# Fitting an antibody to a Xenorhabdus DUF4431 domain-containing protein

A surface that mixes charged groups, aromatic rings and exposed backbone poses a chemical problem: a binder must cover the nonpolar parts while replacing the water it strips from the polar ones. This site on the DUF4431 domain-containing protein of Xenorhabdus is such a surface, built mostly from loops. All structures and binding outcomes here come from computation, and none has been measured.

Target: MLKKIAVALFLVSATANATDLPYFKTVGVSGILSTVDGDDDGLPYSLKEMPVIKLDSPVNVIAPSSDDEDTETFTEIGVSTIQLAMDKDWMMEKFRQMKGQRARVMCGFYHSHTAHHVTPVVCDVANITTIN

Starting antibody Fv: VH: EVQLVESGGGLVQPGGSLRLSCAASGYTNTYYDYHWVRQAPGKGLEWIGGIDPVRGKTIFSPKFKGRFTISADTSKNTAYLQMNSLRAEDTAVYYCARTFFRFTFDYWGQGTLVTVSS VL: DIQMTQSPSSLSASVGDRVTITCRASSSQSLSYLHWYQQKPGKAPKLLIYSTDNLQSGVPSRFSGSRSGTDFTLTISSLQPEDFATYYCQQDNLRTLLVTFGQGTKVEIK

In silico complex, binder last:
């Protein structure tokens, strides 16, 4: 009787709400294009209006297996806001046009590793498209 | 105008130590990561490492990890390269460079010469 | 360990020539980006092109970049007297966080 109850409880508790997504592979996410202000209190510079996507549903971003002890890539659970790294003028233009709207963004995820990163997971943007 | 000015280069004996400084000016509302790149006479560019001055987090080329250290003082807009146990092959011009986005080095200092010789 | 191999190591060209320089990565990895720098004797490097094909502000439009697989190309459409310099490619990798420069290509006057 106890074994059956324990097995059922483990099976039920294993169904998390968030989808598992990998780092370093192109994946699509959907949400509202927005901005956030990073924590720049007392700093001589600004982290204002940093471009992000606020996801429709949270995701988990799963670190790969690694033989390197010095990796800066960590598993992040329940991610709902992801900074957008955009290196083409057309991407920035499209972000500006679509700010406040729902979009699909094709991302290569990587972990924050510089002072310019304001969210733990960052999207290297490959494409931005409208929804609806 | 953005400027990066390296200092602290000079002549040092093998086994010696030297600390280089990189002072940034031309202040804006953005901040930048600092990187060190060296160039031996007549040779190509070699990346040493960099620092996120806000978090103090460093990244190093495997060749230099454990031999050199990088630090920063955000109140002075200055990064440092501490070099220990210097060898003749460390003779080079040492540049600092900055990046805002990825490892794109958009501004470079003019370099400081380090000569390791008896 | 990504290695960047530039070719040629040097070239001679005349003003007005079309010049191409190739930088080849030793393997294909996602989220690797490539940048191009110009260096004149006694000067620090200067950024020309970032992320394969984005022209840096203030750089003349005769410079362009492109990619085919693991081959990246810097093109100077019509060489000018001020373009005689050494050119370096530089790769970064968002997975390893490592930076690698190519060996350089010296462009000399013919």
């Amino acid at each position: 009787m106890l074994k059956k109850i324990a097995v059922a409880l483990f099976l039920v508790s294993a169904t998390a709400n968030a989808t598992d997504l990998p780092y370093f592979k192109t994946v699509g996410v959907s949400g509202i294009l927005s901005t956030v202000d990073g924590d720049d209190d007392g700093l001589p510079y600004s982290l204002k209006e940093m471009p992000v996507i606020k996801l429709d549903s949270p995701v988990n971003v799963i670190a790969p297996s690694s033989d390197d002890e010095d990796t800066e890539t960590f598993t992040e659970i329940g991610v709902s806001t992801i900074q957008l790294a955009m290196d083409k003028d057309w991407m920035m233009e499209k972000f500006r046009q679509m700010k406040g709207q729902r979009a699909r963004v094709m991302c290569g995820f990587y972990h924050s590793h510089t002072a310019h990163h304001v969210t733990p997971v960052v999207c290297d943007v490959a494409n931005i498209t409208t929804i609806n | 105008e953005v400027q990066l000015v390296e200092s602290g280069g000079g002549l040092v004996q093998p086994g010696g130590s030297l600390r280089l400084s990189c002072a940034a000016s031309g202040y804006t509302n953005t901040y930048y990561d600092y990187h060190w790149v060296r160039q031996a006479p007549g040779k190509g560019l070699e990346w040493i490492g960099g620092i996120d001055p806000v978090r103090g987090k460093t990244i190093f080329s495997p060749k230099f990890k454990g031999r050199f250290t990088i630090s920063a003082d955000t109140s002075k807009n200055t990064a440092y390269l501490q070099m220990n146990s210097l060898r003749a092959e460390d003779t080079a011009v040492y540049y600092c460079a900055r990046t805002f986005f990825r490892f794109t080095f958009d501004y470079w200092g003019q370099g400081t010469l380090v000569t390791v010789s008896s | 360990d990504i290695q960047m191999t530039q070719s040629p190591s040097s070239l001679s060209a005349s003003v007005g020539d079309r010049v191409t320089i190739t930088c080849r990565a030793s393997s294909s990895q996602s989220l690797s980006y490539l940048h191009w720098y110009q260096q004149k004797p006694g000067k620090a490097p200067k950024l020309l092109i970032y992320s394969t094909d984005n022209l840096q502000s203030g750089v003349p439009s005769r410079f362009s970049g492109s990619r085919s697989g693991t081959d990246f190309t810097l093109t100077i459409s019509s060489l000018q007297p001020e373009d005689f310099a050494t050119y370096y490619c530089q790769q970064d990798n968002l997975r390893t966080l490592l930076v690698t420069f190519g060996q350089g290509t010296k462009v000399e006057i013919k």

Binder residues are marked HC (heavy chain) or LC (light chain) and numbered sequentially along each; unmarked residues belong to the target. Each trial is compared with the parent sequence, the best design so far.

## Trial 1: threonine in place of HC Asn29, valine in place of LC Leu31

Computed binding goes down. LC Leu31 rests against Phe24, Gly108 and Asp124, whereas HC Asn29 only grazes the target. Shorter valine may fill that space poorly, but the variant cannot be placed reliably.

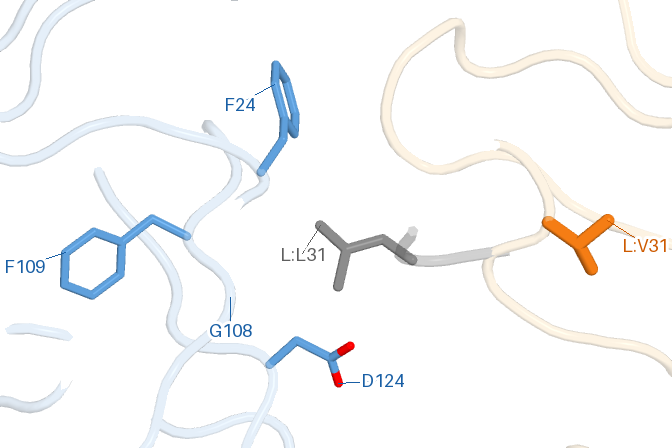
Valine (orange) in place of LC Leu31 (gray), overlaid on the parent pose near target Phe24, Gly108 and Asp124 (blue). These views use one predicted model apiece and draw its polar contacts as dashes; the text counts only contacts that most of the models share.

## Trial 2: arginine in place of HC Lys57, asparagine in place of HC Phe100

The ranking hardly moves. Arginine preserves lysine's salt bridge to Glu72. Asparagine gives up the packing and backbone hydrogen bond with His116, suggesting that these are dispensable here.

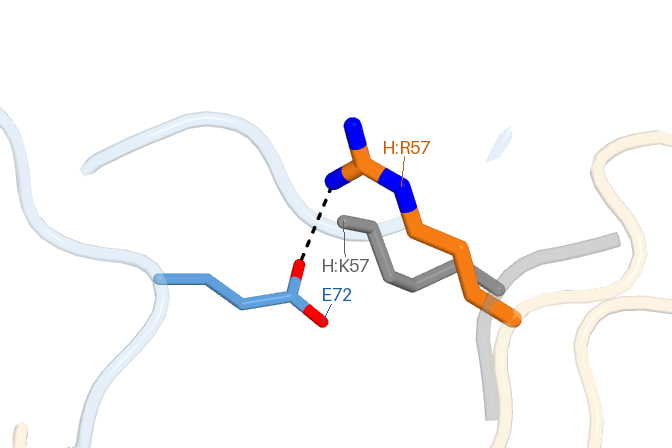
Arginine in place of HC Lys57, beside Glu72.

## Trial 3: tyrosine in place of HC Phe103, glutamine in place of LC Leu31, aspartate in place of LC Ser51

Computed binding stays about level. Glutamine trades leucine's contact with Phe24 for hydrogen bonds to Asp124 and the Gly108 backbone. Aspartate replaces a hydrogen bond to Asp87 with a like charge, while tyrosine still only brushes His113. Gains and losses may cancel.

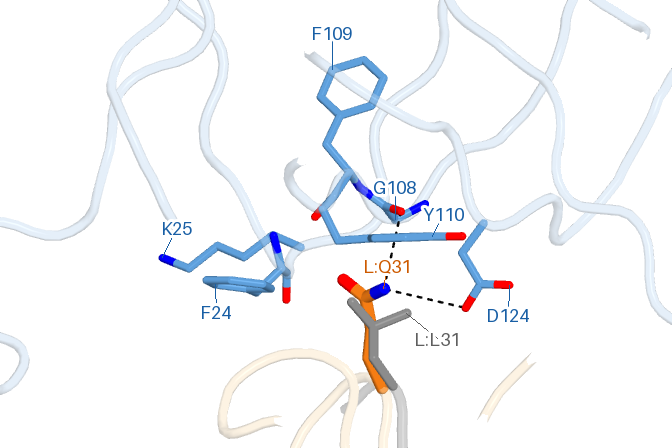
Glutamine in place of LC Leu31, near Phe24, Gly108 and Asp124.

## Trial 4: valine in place of LC Leu31, isoleucine in place of LC Leu94

The variant ranks lower and has no dependable pose. The parent's leucines cover Phe24, Gly108, Tyr110 and Asp124. Both replacements branch at the β-carbon, next to the backbone, which may suit this patch poorly.

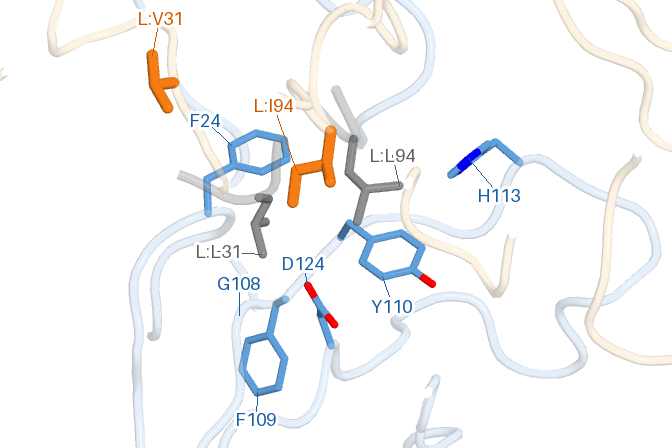
LC Val31 and LC Ile94 in place of leucines, near Phe24 and Tyr110.

## Trial 5: alanine in place of HC Tyr31, tryptophan in place of HC Tyr32, tyrosine in place of HC Phe103

This design is predicted to bind much more tightly and becomes the parent sequence. Where HC Tyr31 meets only Tyr45, alanine also nestles against Ala115 and His116. Tryptophan exchanges a glancing contact with His116 for packing against Pro44 and Tyr45, and HC Tyr103 hydrogen-bonds to His113.

A small residue beside a broad ring plausibly fits these loops more closely. The credit remains shared, however, and the same tyrosine makes no such bond in trial 3.

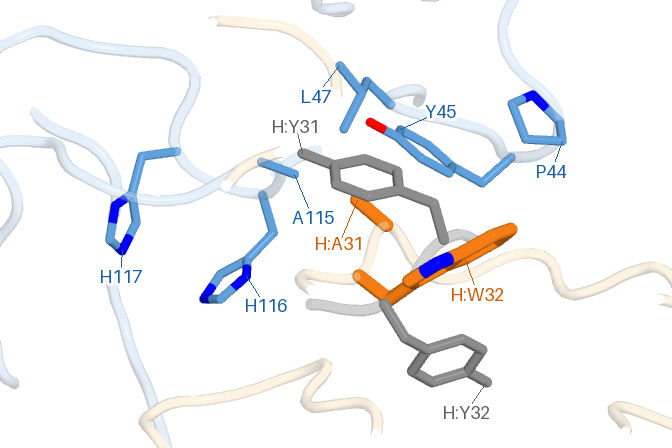
HC Ala31 and HC Trp32 in place of tyrosines, near Pro44, Tyr45 and His116.

## Trial 6: tryptophan in place of HC Asp52, tyrosine in place of HC Phe100, threonine in place of LC Asp53

Computed binding goes down sharply. Tryptophan reaches His113 and tyrosine reaches Tyr45, but the binder shifts, and HC Arg55 loses its hydrogen bonds to the Thr114 and His117 backbone. Threonine also forfeits the salt bridge to Lys88. New aromatic contacts apparently cannot repay these polar losses.

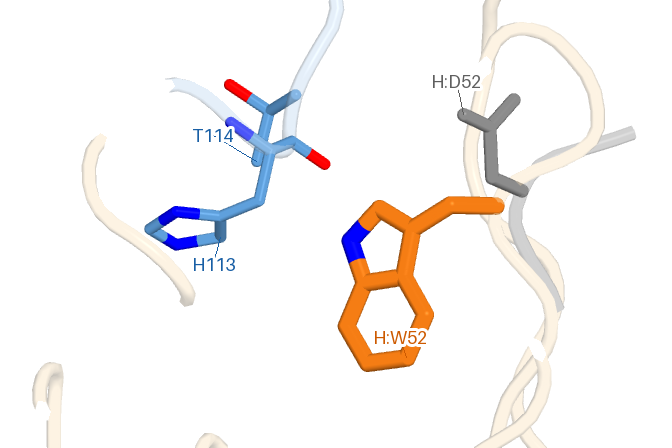
Tryptophan in place of HC Asp52, near His113 and Thr114, with the parent overlaid on the new pose.

## Trial 7: serine in place of HC Thr28, phenylalanine in place of LC Leu31

The pair ranks higher and is carried forward. Threonine only skims the target, whereas serine forms backbone-to-backbone hydrogen bonds with Pro44 and Ser46, perhaps because its smaller side chain allows a closer approach. Phenylalanine keeps the Phe24 and Gly108 contacts, though not Asp124, and offers Phe24 an aromatic partner. Either substitution could supply the gain.

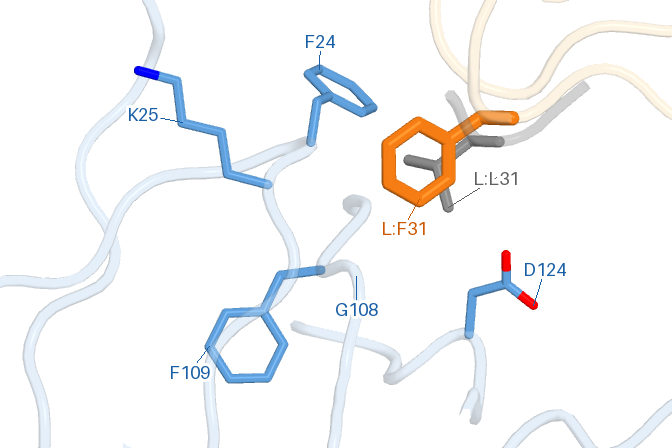
Phenylalanine in place of LC Leu31, near Phe24 and Gly108.

## Trial 8: isoleucine in place of LC Leu94, glutamate in place of LC Leu97

The variant is far inferior by the score, and its placement is uncertain. In the parent, LC Leu94 lies against Tyr110 and Asp124, and LC Leu97 against Glu72 and His113. Glutamate would probably repel Glu72, adding to any misfit of isoleucine.

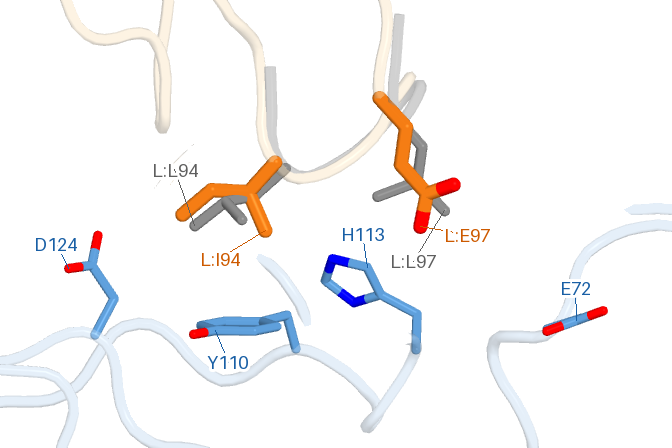
LC Ile94 and LC Glu97 in place of leucines, near Tyr110 and Glu72.

## Trial 9: threonine in place of HC Ser28, serine in place of LC Asp53

This design is predicted to bind much more weakly. Threonine retains the backbone bond to Pro44 but loses that to Ser46. Uncharged serine cannot form aspartate's salt bridge to Lys88, whose loss again accompanies a large decline.

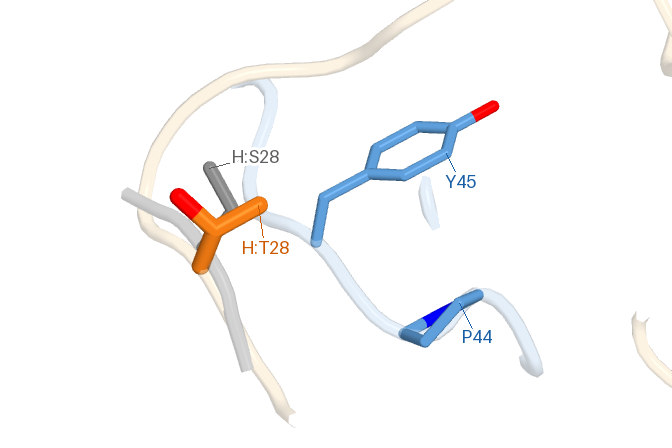
Threonine in place of HC Ser28, near Pro44 and Tyr45.

## Trial 10: lysine in place of HC Ser28, isoleucine in place of both LC Asn54 and LC Leu94

The variant ranks far lower. Lysine loses the backbone pairing with Pro44 and Ser46. LC Ile54 trades a hydrogen bond to the Asp87 backbone for contact with Lys88, and LC Ile94 keeps Tyr110 but releases Asp124. The lost hydrogen bonds are a likely cost.

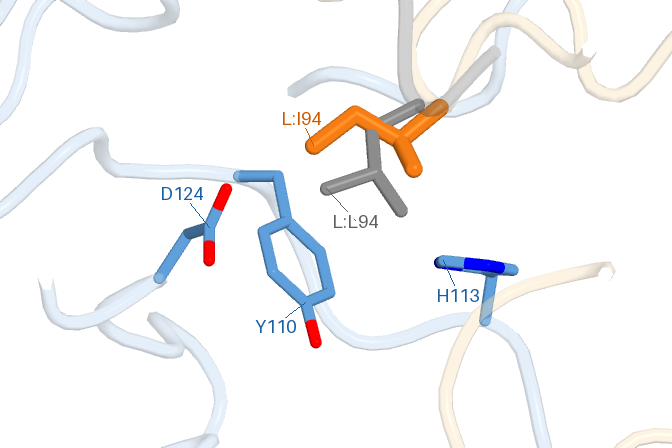
Isoleucine in place of LC Leu94, near Tyr110 and Asp124.

## Trial 11: leucine in place of HC Phe100, isoleucine in place of LC Phe31, glycine in place of LC Arg95

Computed binding drops steeply. Leucine loses the backbone bond to His116, and both LC substitutions abandon Phe24. Glycine's backbone bonds to Glu72 and Thr73 instead, while HC Ser28 loses its backbone pairing. Uncovering Phe24 may be part of a wider disturbance.

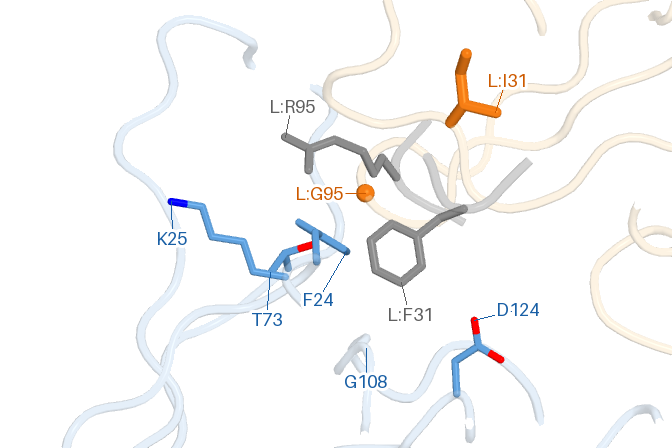
Isoleucine in place of LC Phe31 and glycine in place of LC Arg95, near Phe24 and Thr73.

## Trial 12: arginine in place of both HC Phe100 and LC Tyr33, glutamine in place of LC Arg95

By the score, the result is far inferior. LC Arg33 turns a hydrogen bond to Asp124 into salt bridges with Asp87 and Asp124, and glutamine stays against Phe24. However, HC Arg100 releases His116, HC Ser28 releases Ser46, and HC Ala31 leaves Tyr45 and Ala115. Local charge pairing seems unable to offset these losses.

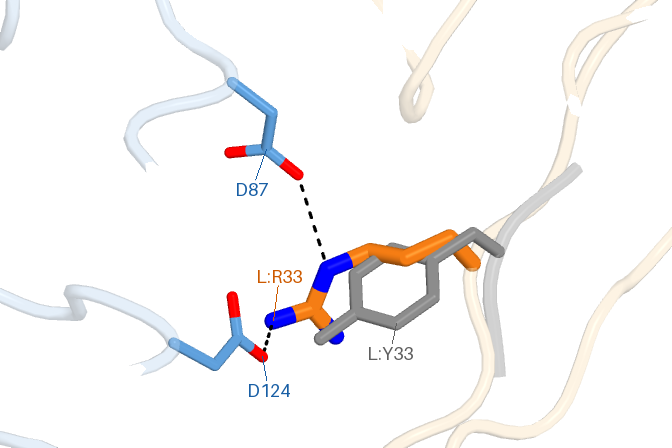
Arginine in place of LC Tyr33, near Asp87 and Asp124.

## Trial 13: methionine in place of LC Tyr33, tryptophan in place of LC Tyr50

Computed binding goes up, and both substitutions enter the parent sequence. Methionine surrenders the hydrogen bond to Asp124. Tryptophan, at a framework position, lies against Asp87, which the smaller tyrosine scarcely reaches, and neighbouring LC Ser51 gains a hydrogen bond to Lys88. A closer fit to this target loop may explain the gain.

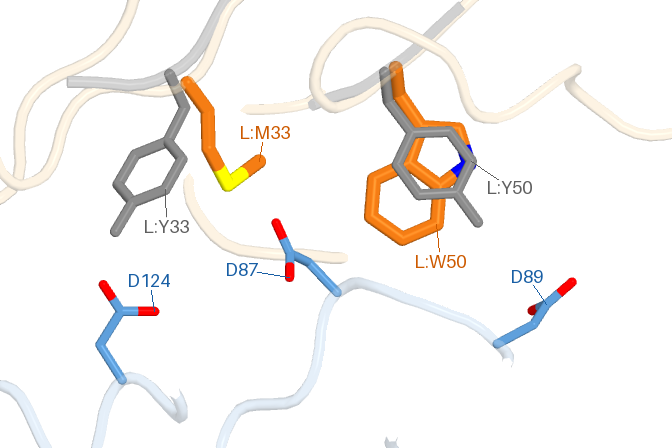
LC Met33 and LC Trp50 in place of tyrosines, near Asp87, Asp89 and Asp124.

## Trial 14: proline in place of both HC Ala31 and LC Ser51, glutamate in place of HC Asp33

The design ranks much lower. HC Pro31 keeps alanine's contacts and adds Leu47, while glutamate preserves those with Thr114 and Ala115. LC Pro51 is the likelier liability: lacking both hydroxyl and backbone NH, it loses serine's hydrogen bonds to Asp87 and Lys88. LC Trp50 and LC Asn54 also disengage from Asp87.

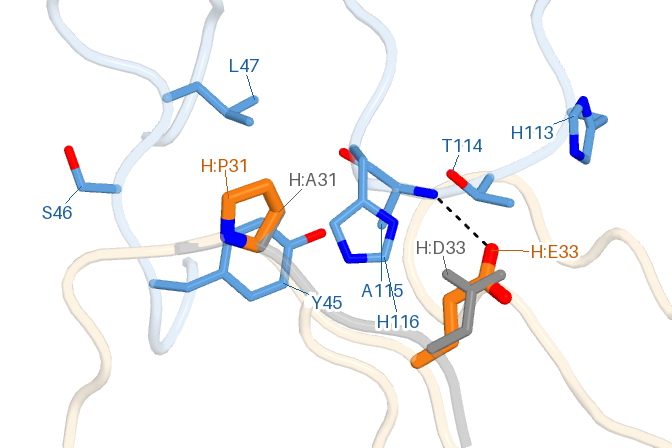
Proline in place of HC Ala31 and glutamate in place of HC Asp33, near Tyr45, Thr114 and Ala115.

## Trial 15: isoleucine in place of both LC Phe31 and LC Leu94, alanine in place of LC Ser51

Much weaker binding is predicted, with no trustworthy pose to explain it. Alanine removes a hydroxyl beside Asp87 and Lys88, and the β-branched isoleucines may disturb packing against Phe24 and Tyr110.

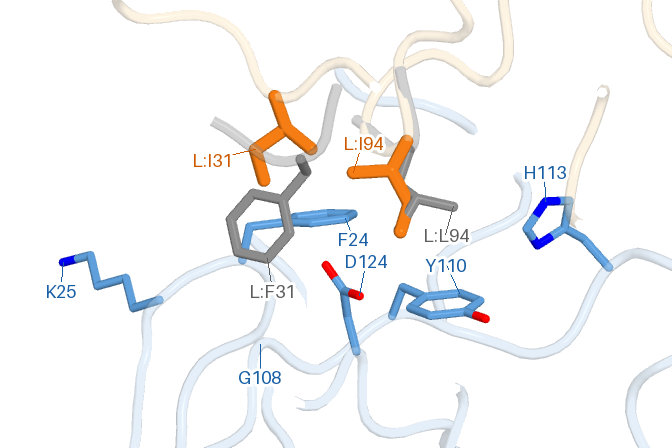
Isoleucines in place of LC Phe31 and LC Leu94, overlaid on the parent pose near Phe24 and Tyr110.

## Trial 16: tyrosine in place of HC Ser28, arginine in place of HC Ala31

Computed binding goes down. Arginine forms a salt bridge to Asp41 and bonds to the Asp39 backbone, but leaves Tyr45 and His116. Tyrosine loses serine's backbone pairing. Bulky side chains may hold this binder loop away from the target.

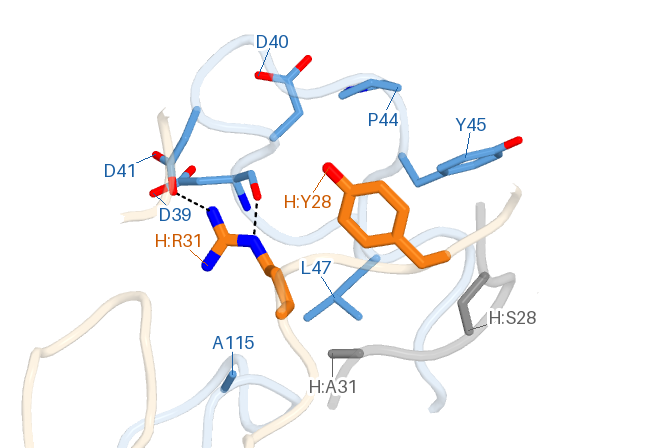
Tyrosine in place of HC Ser28 and arginine in place of HC Ala31, near Asp41 and Tyr45, with the parent overlaid on the new pose.

## Trial 17: serine in place of HC Thr99, tyrosine in place of LC Met33

The ranking is essentially unchanged, so the parent sequence stands. Neither residue at HC 99 makes lasting contact. Tyrosine restores the hydrogen bond to Asp124, while LC Ser51 loses one to Lys88. This near tie suggests that tryptophan contributes more than methionine in trial 13.

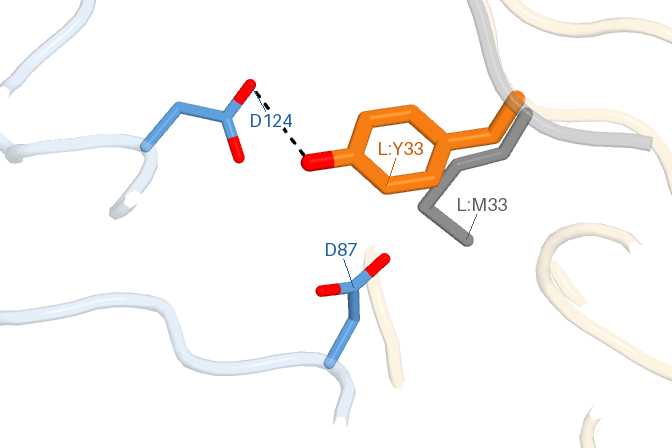
Tyrosine in place of LC Met33, near Asp87 and Asp124.

## The retained substitutions

The best design is that of trial 13, which ranks far above the start and has a confidently predicted interface. It carries HC Ser28, HC Ala31, HC Trp32, HC Tyr103, LC Phe31, LC Met33 and LC Trp50.

Final sequence: VH: EVQLVESGGGLVQPGGSLRLSCAASGYSNTAWDYHWVRQAPGKGLEWIGGIDPVRGKTIFSPKFKGRFTISADTSKNTAYLQMNSLRAEDTAVYYCARTFFRYTFDYWGQGTLVTVSS VL: DIQMTQSPSSLSASVGDRVTITCRASSSQSFSMLHWYQQKPGKAPKLLIWSTDNLQSGVPSRFSGSRSGTDFTLTISSLQPEDFATYYCQQDNLRTLLVTFGQGTKVEIK

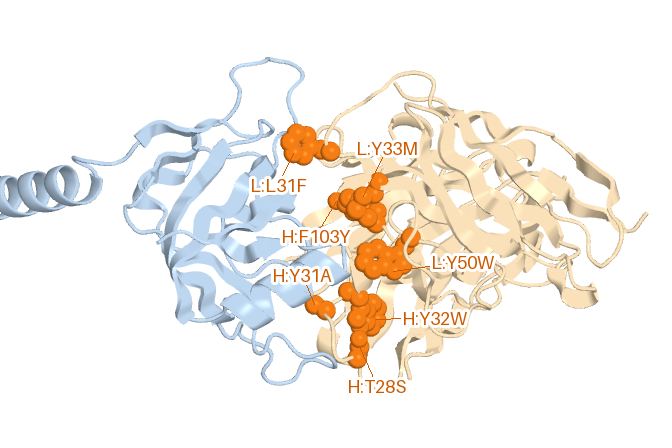
The final complex, with the target pale blue, the binder pale orange and substituted side chains as orange spheres.

Around target Pro44 to Ser46, the predictions favor small residues at HC 28 and HC 31 beside a broad ring at HC 32. From His113 to His117, they favor hydrogen-bonding partners: HC Asp33, HC Asp52, HC Arg55 and HC Tyr103. Either lysine or arginine at HC 57 complements Glu72.

At Asp87 and Lys88, the preferred models place a large ring at LC 50, serine at LC 51, a carboxylate at LC 53 and an amide at LC 54. They cover Phe24 and Tyr110 with LC Phe31 and LC Leu94.

Because the substitutions come in groups, the cautions are inferences. The predictions disfavor β-branching at LC 31 and LC 94, bulk at HC 28 and HC 52, proline at LC 51, a neutral LC 53 and an acidic LC 97. Above all, they favor preserving close packing and backbone hydrogen bonds over adding salt bridges at their expense.